# Fitting a nanobody to a DUF3253 protein, one side chain at a time

This site mixes oil with charge. A helix displays a phenylalanine and a methionine among arginines and an aspartate, while a nearby loop offers a proline and exposed backbone. A binder has to cover the greasy parts without stranding polar groups away from water.

The target is a DUF3253 domain-containing protein from a Planctomycetota bacterium, and the binder is a nanobody. All structures and outcomes here are computed, and none has been checked by experiment.

Target sequence: MEHESASNNDIRDEIFRLLMGMKPGESICPSDVARGFGSKWRQLMTHVREVVTDMARDGAIEVTLRGELIDVEEVDLESIRGPLRIRLAQKPSDSH

Starting nanobody: EVQLVESGGGLVQAGGSLRLSCVASGITLRNSVLAWYRQPPGNERDWVATIWKESKVYADSVKGRFTVSRDNAKNTLYLQMNSLEPEDTATYYCWDYNRGIWGQGTLVTVSS

Residues are numbered sequentially along each chain, without an antibody numbering scheme. At the start, the nanobody's CDR1 and CDR2 loops face the target helix carrying D13, F16, R17 and M20. Its CDR3 and framework meet the target's A60 and the stretch from L88 to S93. Each mutant is compared with the reference, meaning the best design so far.

## V to L at position 33, N to T at position 98

Together, these swaps in CDR1 and CDR3 are predicted to strengthen binding. The binder's V33 rests against the target's F16, while the longer L33 reaches M20 as well. T98, like the asparagine before it, only grazes the target's R12 and F16, and the binder's W52 loses its contact with R17.

Wider coverage of the greasy patch is a plausible cause, though the pair does not separate the two swaps. Both enter the reference.

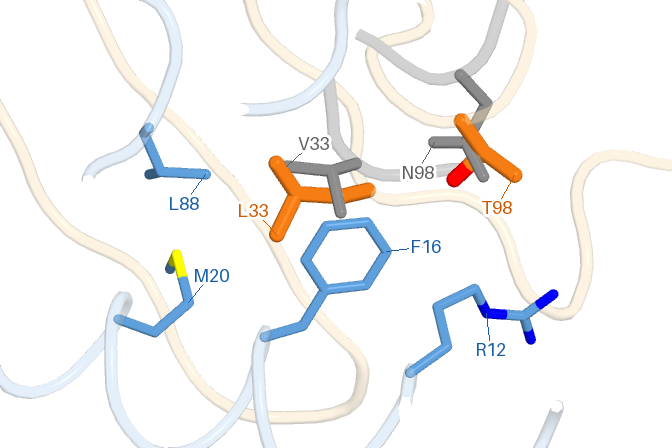
V to L at 33 and N to T at 98 near the target's R12, F16, M20 and L88, with old side chains gray, new ones orange and target residues blue. The close-ups each come from a single predicted structure, whose polar contacts are dashed; the description keeps to bonds found in a majority of the models.

## I to L at position 51, S to L at position 55

The calculation disfavors this pair of CDR2 leucines. In the reference, I51 and S55 only brush the target's M20. The mutant has no reliable predicted pose, so contacts cannot tell us which swap is responsible. Neither is kept.

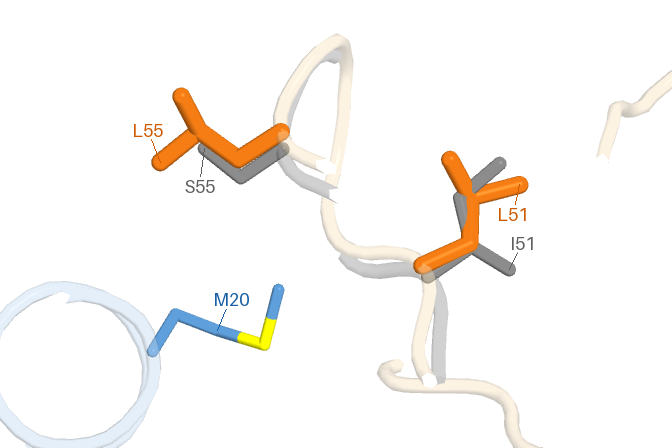
I to L at 51 and S to L at 55 beside the target's M20.

## W to V at position 52, K to N at position 53

These CDR2 swaps are predicted to weaken binding sharply, and both are dropped. The binder's W52 spreads its rings across the target's D13, F16 and M20, whereas K53 has no consistent partner in the reference. No convincing pose emerges for the mutant. Valine offers far less surface than tryptophan, making position 52 the likelier culprit.

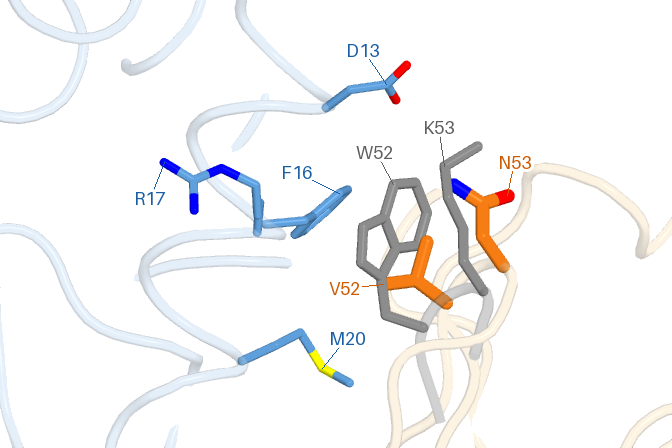
W to V at 52 and K to N at 53 with the target's D13, F16, R17 and M20.

## L to E at position 33

Glutamate here is strongly disfavored by the calculation, and the reference keeps its leucine. L33 lies against the target's F16 and M20, but with E33 the complex cannot be placed with confidence. A carboxylate in that spot would probably have to shed water without gaining a charged partner.

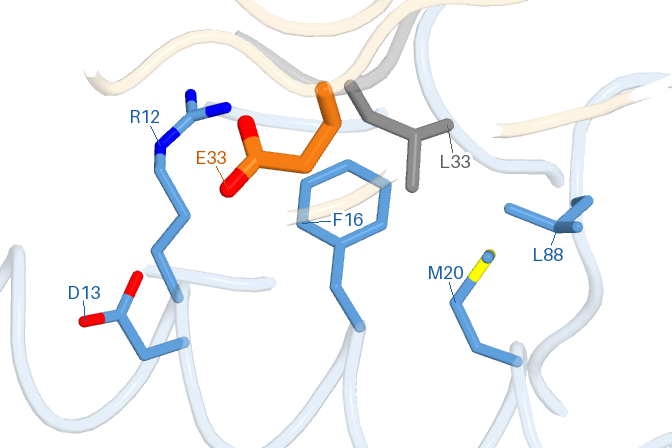
L to E at 33 among the target's R12, D13, F16, M20 and L88.

## W to P at position 52

Predicted binding falls steeply with proline, so W52 stays. The tryptophan's contacts with the target's D13, F16 and M20 give way to an uncertain pose. Proline removes the broad aromatic face and restricts the backbone, and either change could upset CDR2.

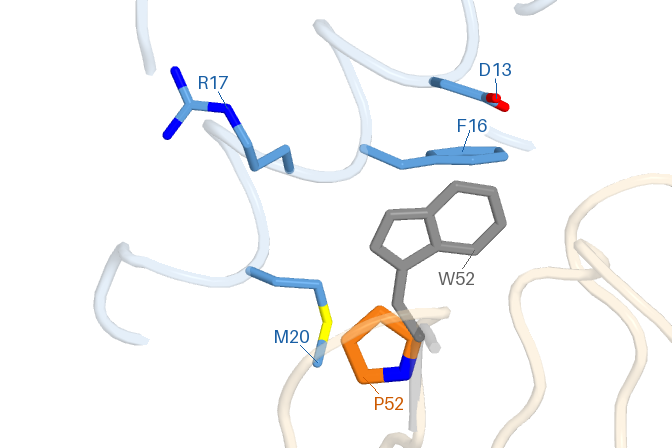
W to P at 52, laid onto the earlier design's pose, with the target's D13, F16, R17 and M20.

## S to M at position 55

Methionine leaves predicted binding essentially unchanged and is not adopted. The binder's M55 settles against the target's M20, which serine only skims. The added contact may be offset by the cost of holding a long, flexible side chain still.

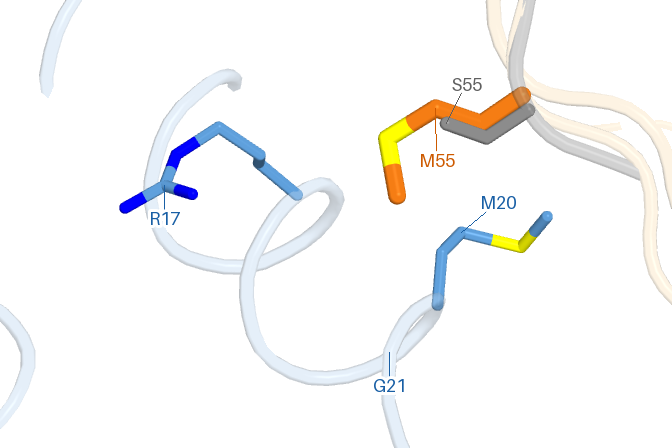
S to M at 55 near the target's R17, M20 and G21.

## Y to R at position 97, G to I at position 100

The calculation heavily disfavors this CDR3 pair. The binder's Y97 leans on the target's A60 and hydrogen bonds to the backbone of A89, while G100 is just within reach of D58. The mutant yields no trustworthy pose. Trading an aromatic ring for a flexible, charged chain could be costly, but so could adding bulk at a glycine. The reference is unchanged.

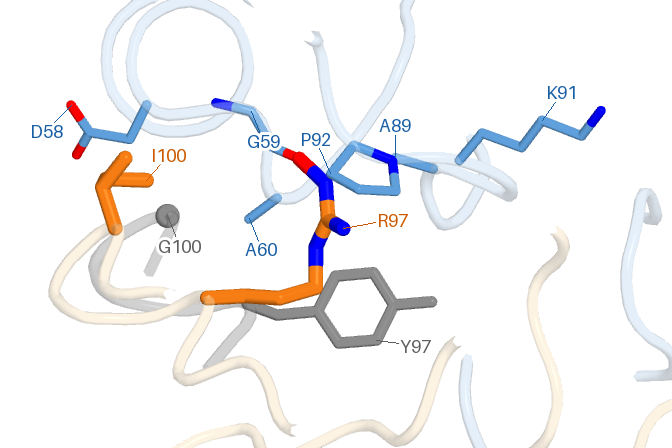
Y to R at 97 and G to I at 100 near the target's D58, A60, A89 and P92.

## Y to F at position 97

This small swap is predicted to weaken binding, and tyrosine remains. Phenylalanine keeps the ring that meets the target's A60 but lacks the hydroxyl needed for the hydrogen bond to A89. The pose becomes uncertain, which suggests that this single polar group helps hold CDR3 in place.

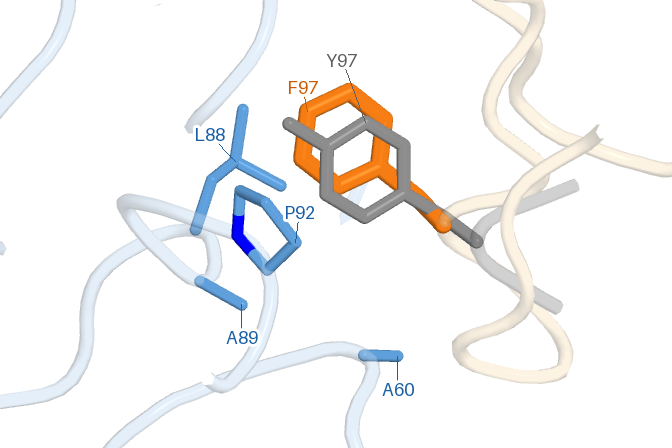
Y to F at 97 with the target's A60, L88, A89 and P92.

## L to W at position 33

A large loss of predicted binding follows from tryptophan, which is discarded. Leucine fits against the target's F16 and M20, while W33 gives no dependable pose. Both side chains are hydrophobic, so the likely problem is that the rigid double ring needs more room than this position has.

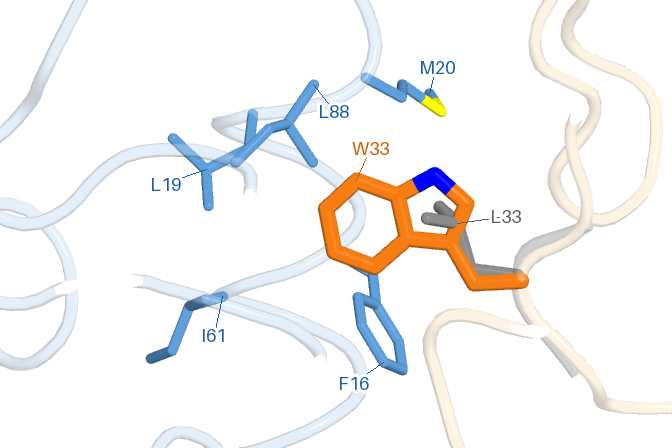
L to W at 33 among the target's F16, L19, M20, I61 and L88.

## L to E at position 33, W to Y at position 95

This combination is predicted to bind much more weakly and is set aside. In the reference, L33 covers the target's F16 and M20, and W95 in CDR3 rests on P92. The mutant's pose is unresolved. Since E33 alone already causes a large drop, we learn little about tyrosine at 95 beyond its failure to rescue the design.

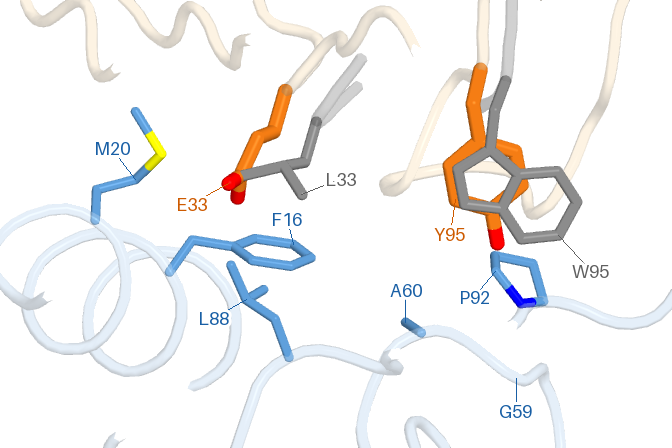
L to E at 33 and W to Y at 95 with the target's F16, M20, L88 and P92.

## V to L at position 57

The calculation favors leucine at this CDR2 position, and L57 joins the reference. Both valine and leucine lie against the target's M20, so no new partner explains the gain. The extra carbon may simply give a closer fit around the methionine.

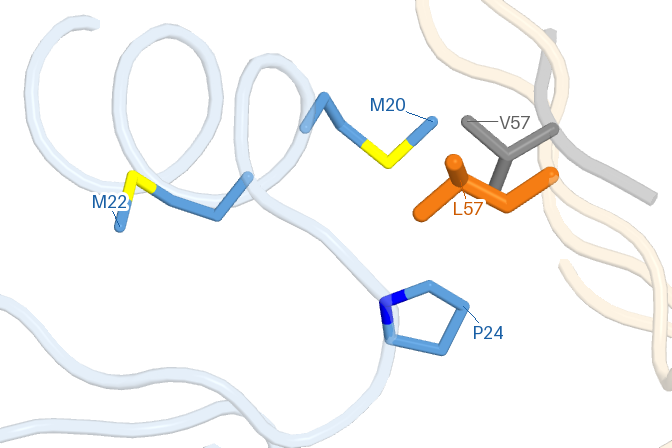
V to L at 57 near the target's M20, M22 and P24.

## T to G at position 50

Glycine is predicted to weaken binding, so T50 is retained. Threonine in this CDR2 position presses against the target's M20, which G50 hardly reaches. The binder's Y37 picks up a contact with the target's Q90, but that apparently does not make up for a gap beside the methionine or a looser backbone.

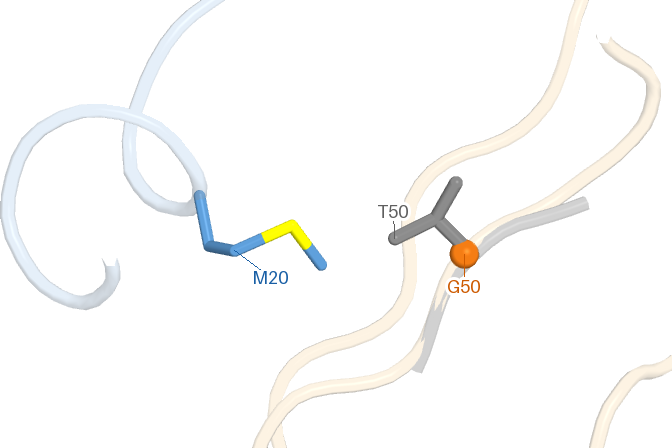
T to G at 50 beside the target's M20.

## L to V at position 33, R to H at position 99

These swaps are disfavored by the calculation, and neither is carried forward. Back at valine, position 33 keeps the target's F16 but loses M20, while the binder's W52 regains R17. Neither arginine nor histidine at 99, in CDR3, holds a stable contact with the target. This mirrors the first mutant and again points to leucine's reach, although an indirect effect of H99 cannot be excluded.

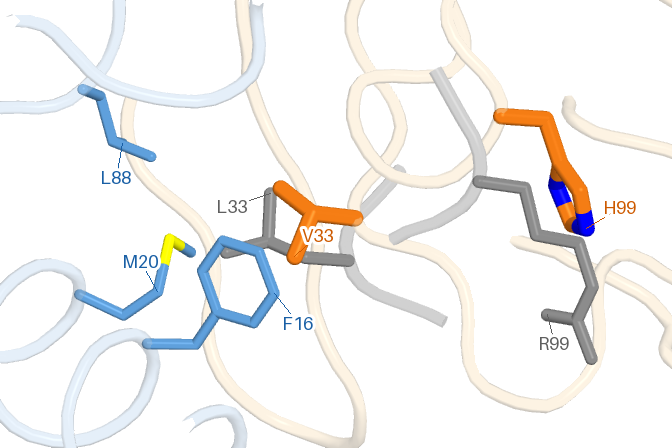
L to V at 33 and R to H at 99, shown with the target's F16, M20 and L88.

## W to H at position 52, T to D at position 98

Binding is predicted to weaken greatly with this pair, and the reference stands. The smaller H52 still meets the target's F16 and M20 but no longer reaches D13. In the current reference, T98 sits against the target's R12, whereas D98 only skirts R12 and F16. No salt bridge appears, despite the opposite charges. Both positions lose contact, so either could contribute.

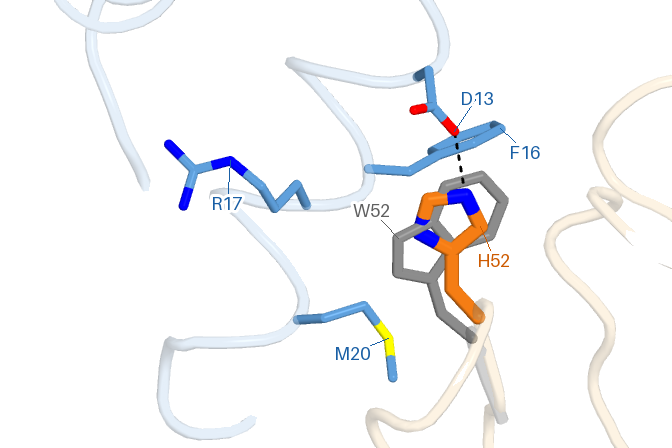
W to H at 52 with the target's D13, F16, R17 and M20.

## S to T at position 55, G to I at position 100

This pair is predicted to strengthen binding. The binder's T55 contacts the target's M20, as S55 does in the current reference. The clearer change is at 100, where glycine's glancing contact with the target's D58 becomes isoleucine packing against D58 and A60.

That added surface may explain the gain, though neither swap is tested alone. It also suggests that R97 was the main trouble in the earlier mutant containing I100. T55 and I100 both enter the reference.

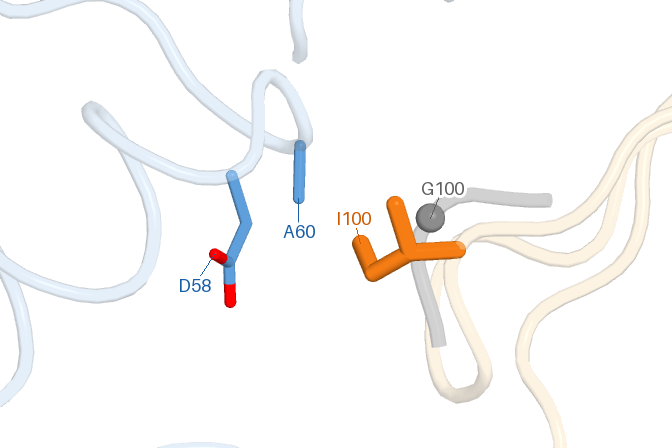
G to I at 100 beside the target's D58 and A60.

## T to I at position 50, I to L at position 51

The calculation is about indifferent to these swaps, so they are not kept. I50 meets the target's M20 as threonine does, and position 51 stays at the fringe of that contact. Elsewhere, the binder's L33 gains the target's L88, while Y37 loses its hydrogen bond to the backbone of A89, changes that may cancel. L51 is tolerated here, hinting that L55 was the problem in the earlier leucine pair, although the background differs.

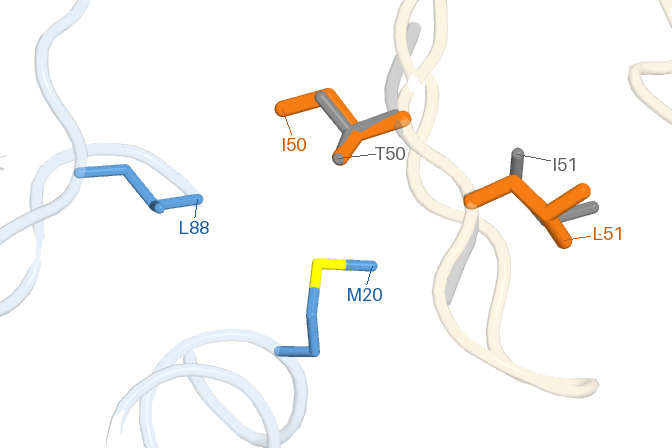
T to I at 50 and I to L at 51 with the target's M20 and L88.

## The resulting design

The best design carries L33, T55, L57, T98 and I100. Its interface is modelled with confidence, and it is predicted to bind much more strongly than the starting nanobody.

Final sequence: EVQLVESGGGLVQAGGSLRLSCVASGITLRNSLLAWYRQPPGNERDWVATIWKETKLYADSVKGRFTVSRDNAKNTLYLQMNSLEPEDTATYYCWDYTRIIWGQGTLVTVSS

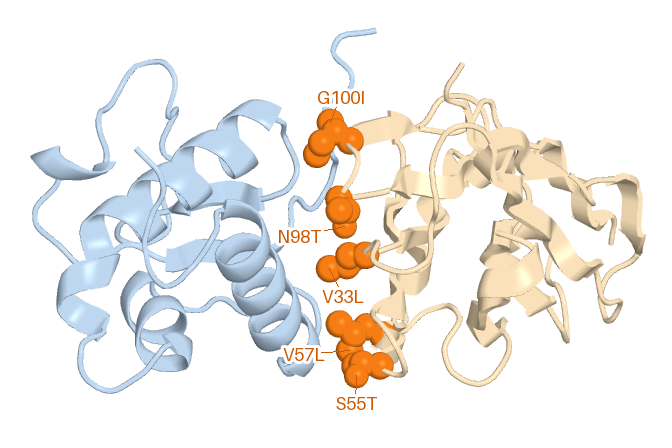
The whole final complex, with the target pale blue, the binder pale orange and side chains that differ from the start as orange spheres.

## What this target wants from a binder

The predictions favor a close, uncharged fit around the target's F16 and M20. On the binder, that means a medium-sized hydrophobic leucine at 33, a broad tryptophan at 52, leucine at 57 and a side chain such as threonine at 50. Threonine suits 55, though it is favored only as part of a pair.

In CDR3, the calculation prefers tyrosine at 97, with its ring against the target's F16, A60, L88 and P92 and its hydroxyl bonded to the backbone of A89. T98 against the target's R12 and I100 against D58 and A60 also come from favored pairs.

The binder's Y37, W95 and W102 gather around the target's P92, and W47 rests on P24. Its E44 and R45 form salt bridges with the target's K91 and D94. None of these binder positions is varied alone, so their value is inferred from the modelled structure.

The predictions argue against negative charge or great bulk at 33, smaller side chains at 52, glycine at 50 and losing the hydroxyl at 97.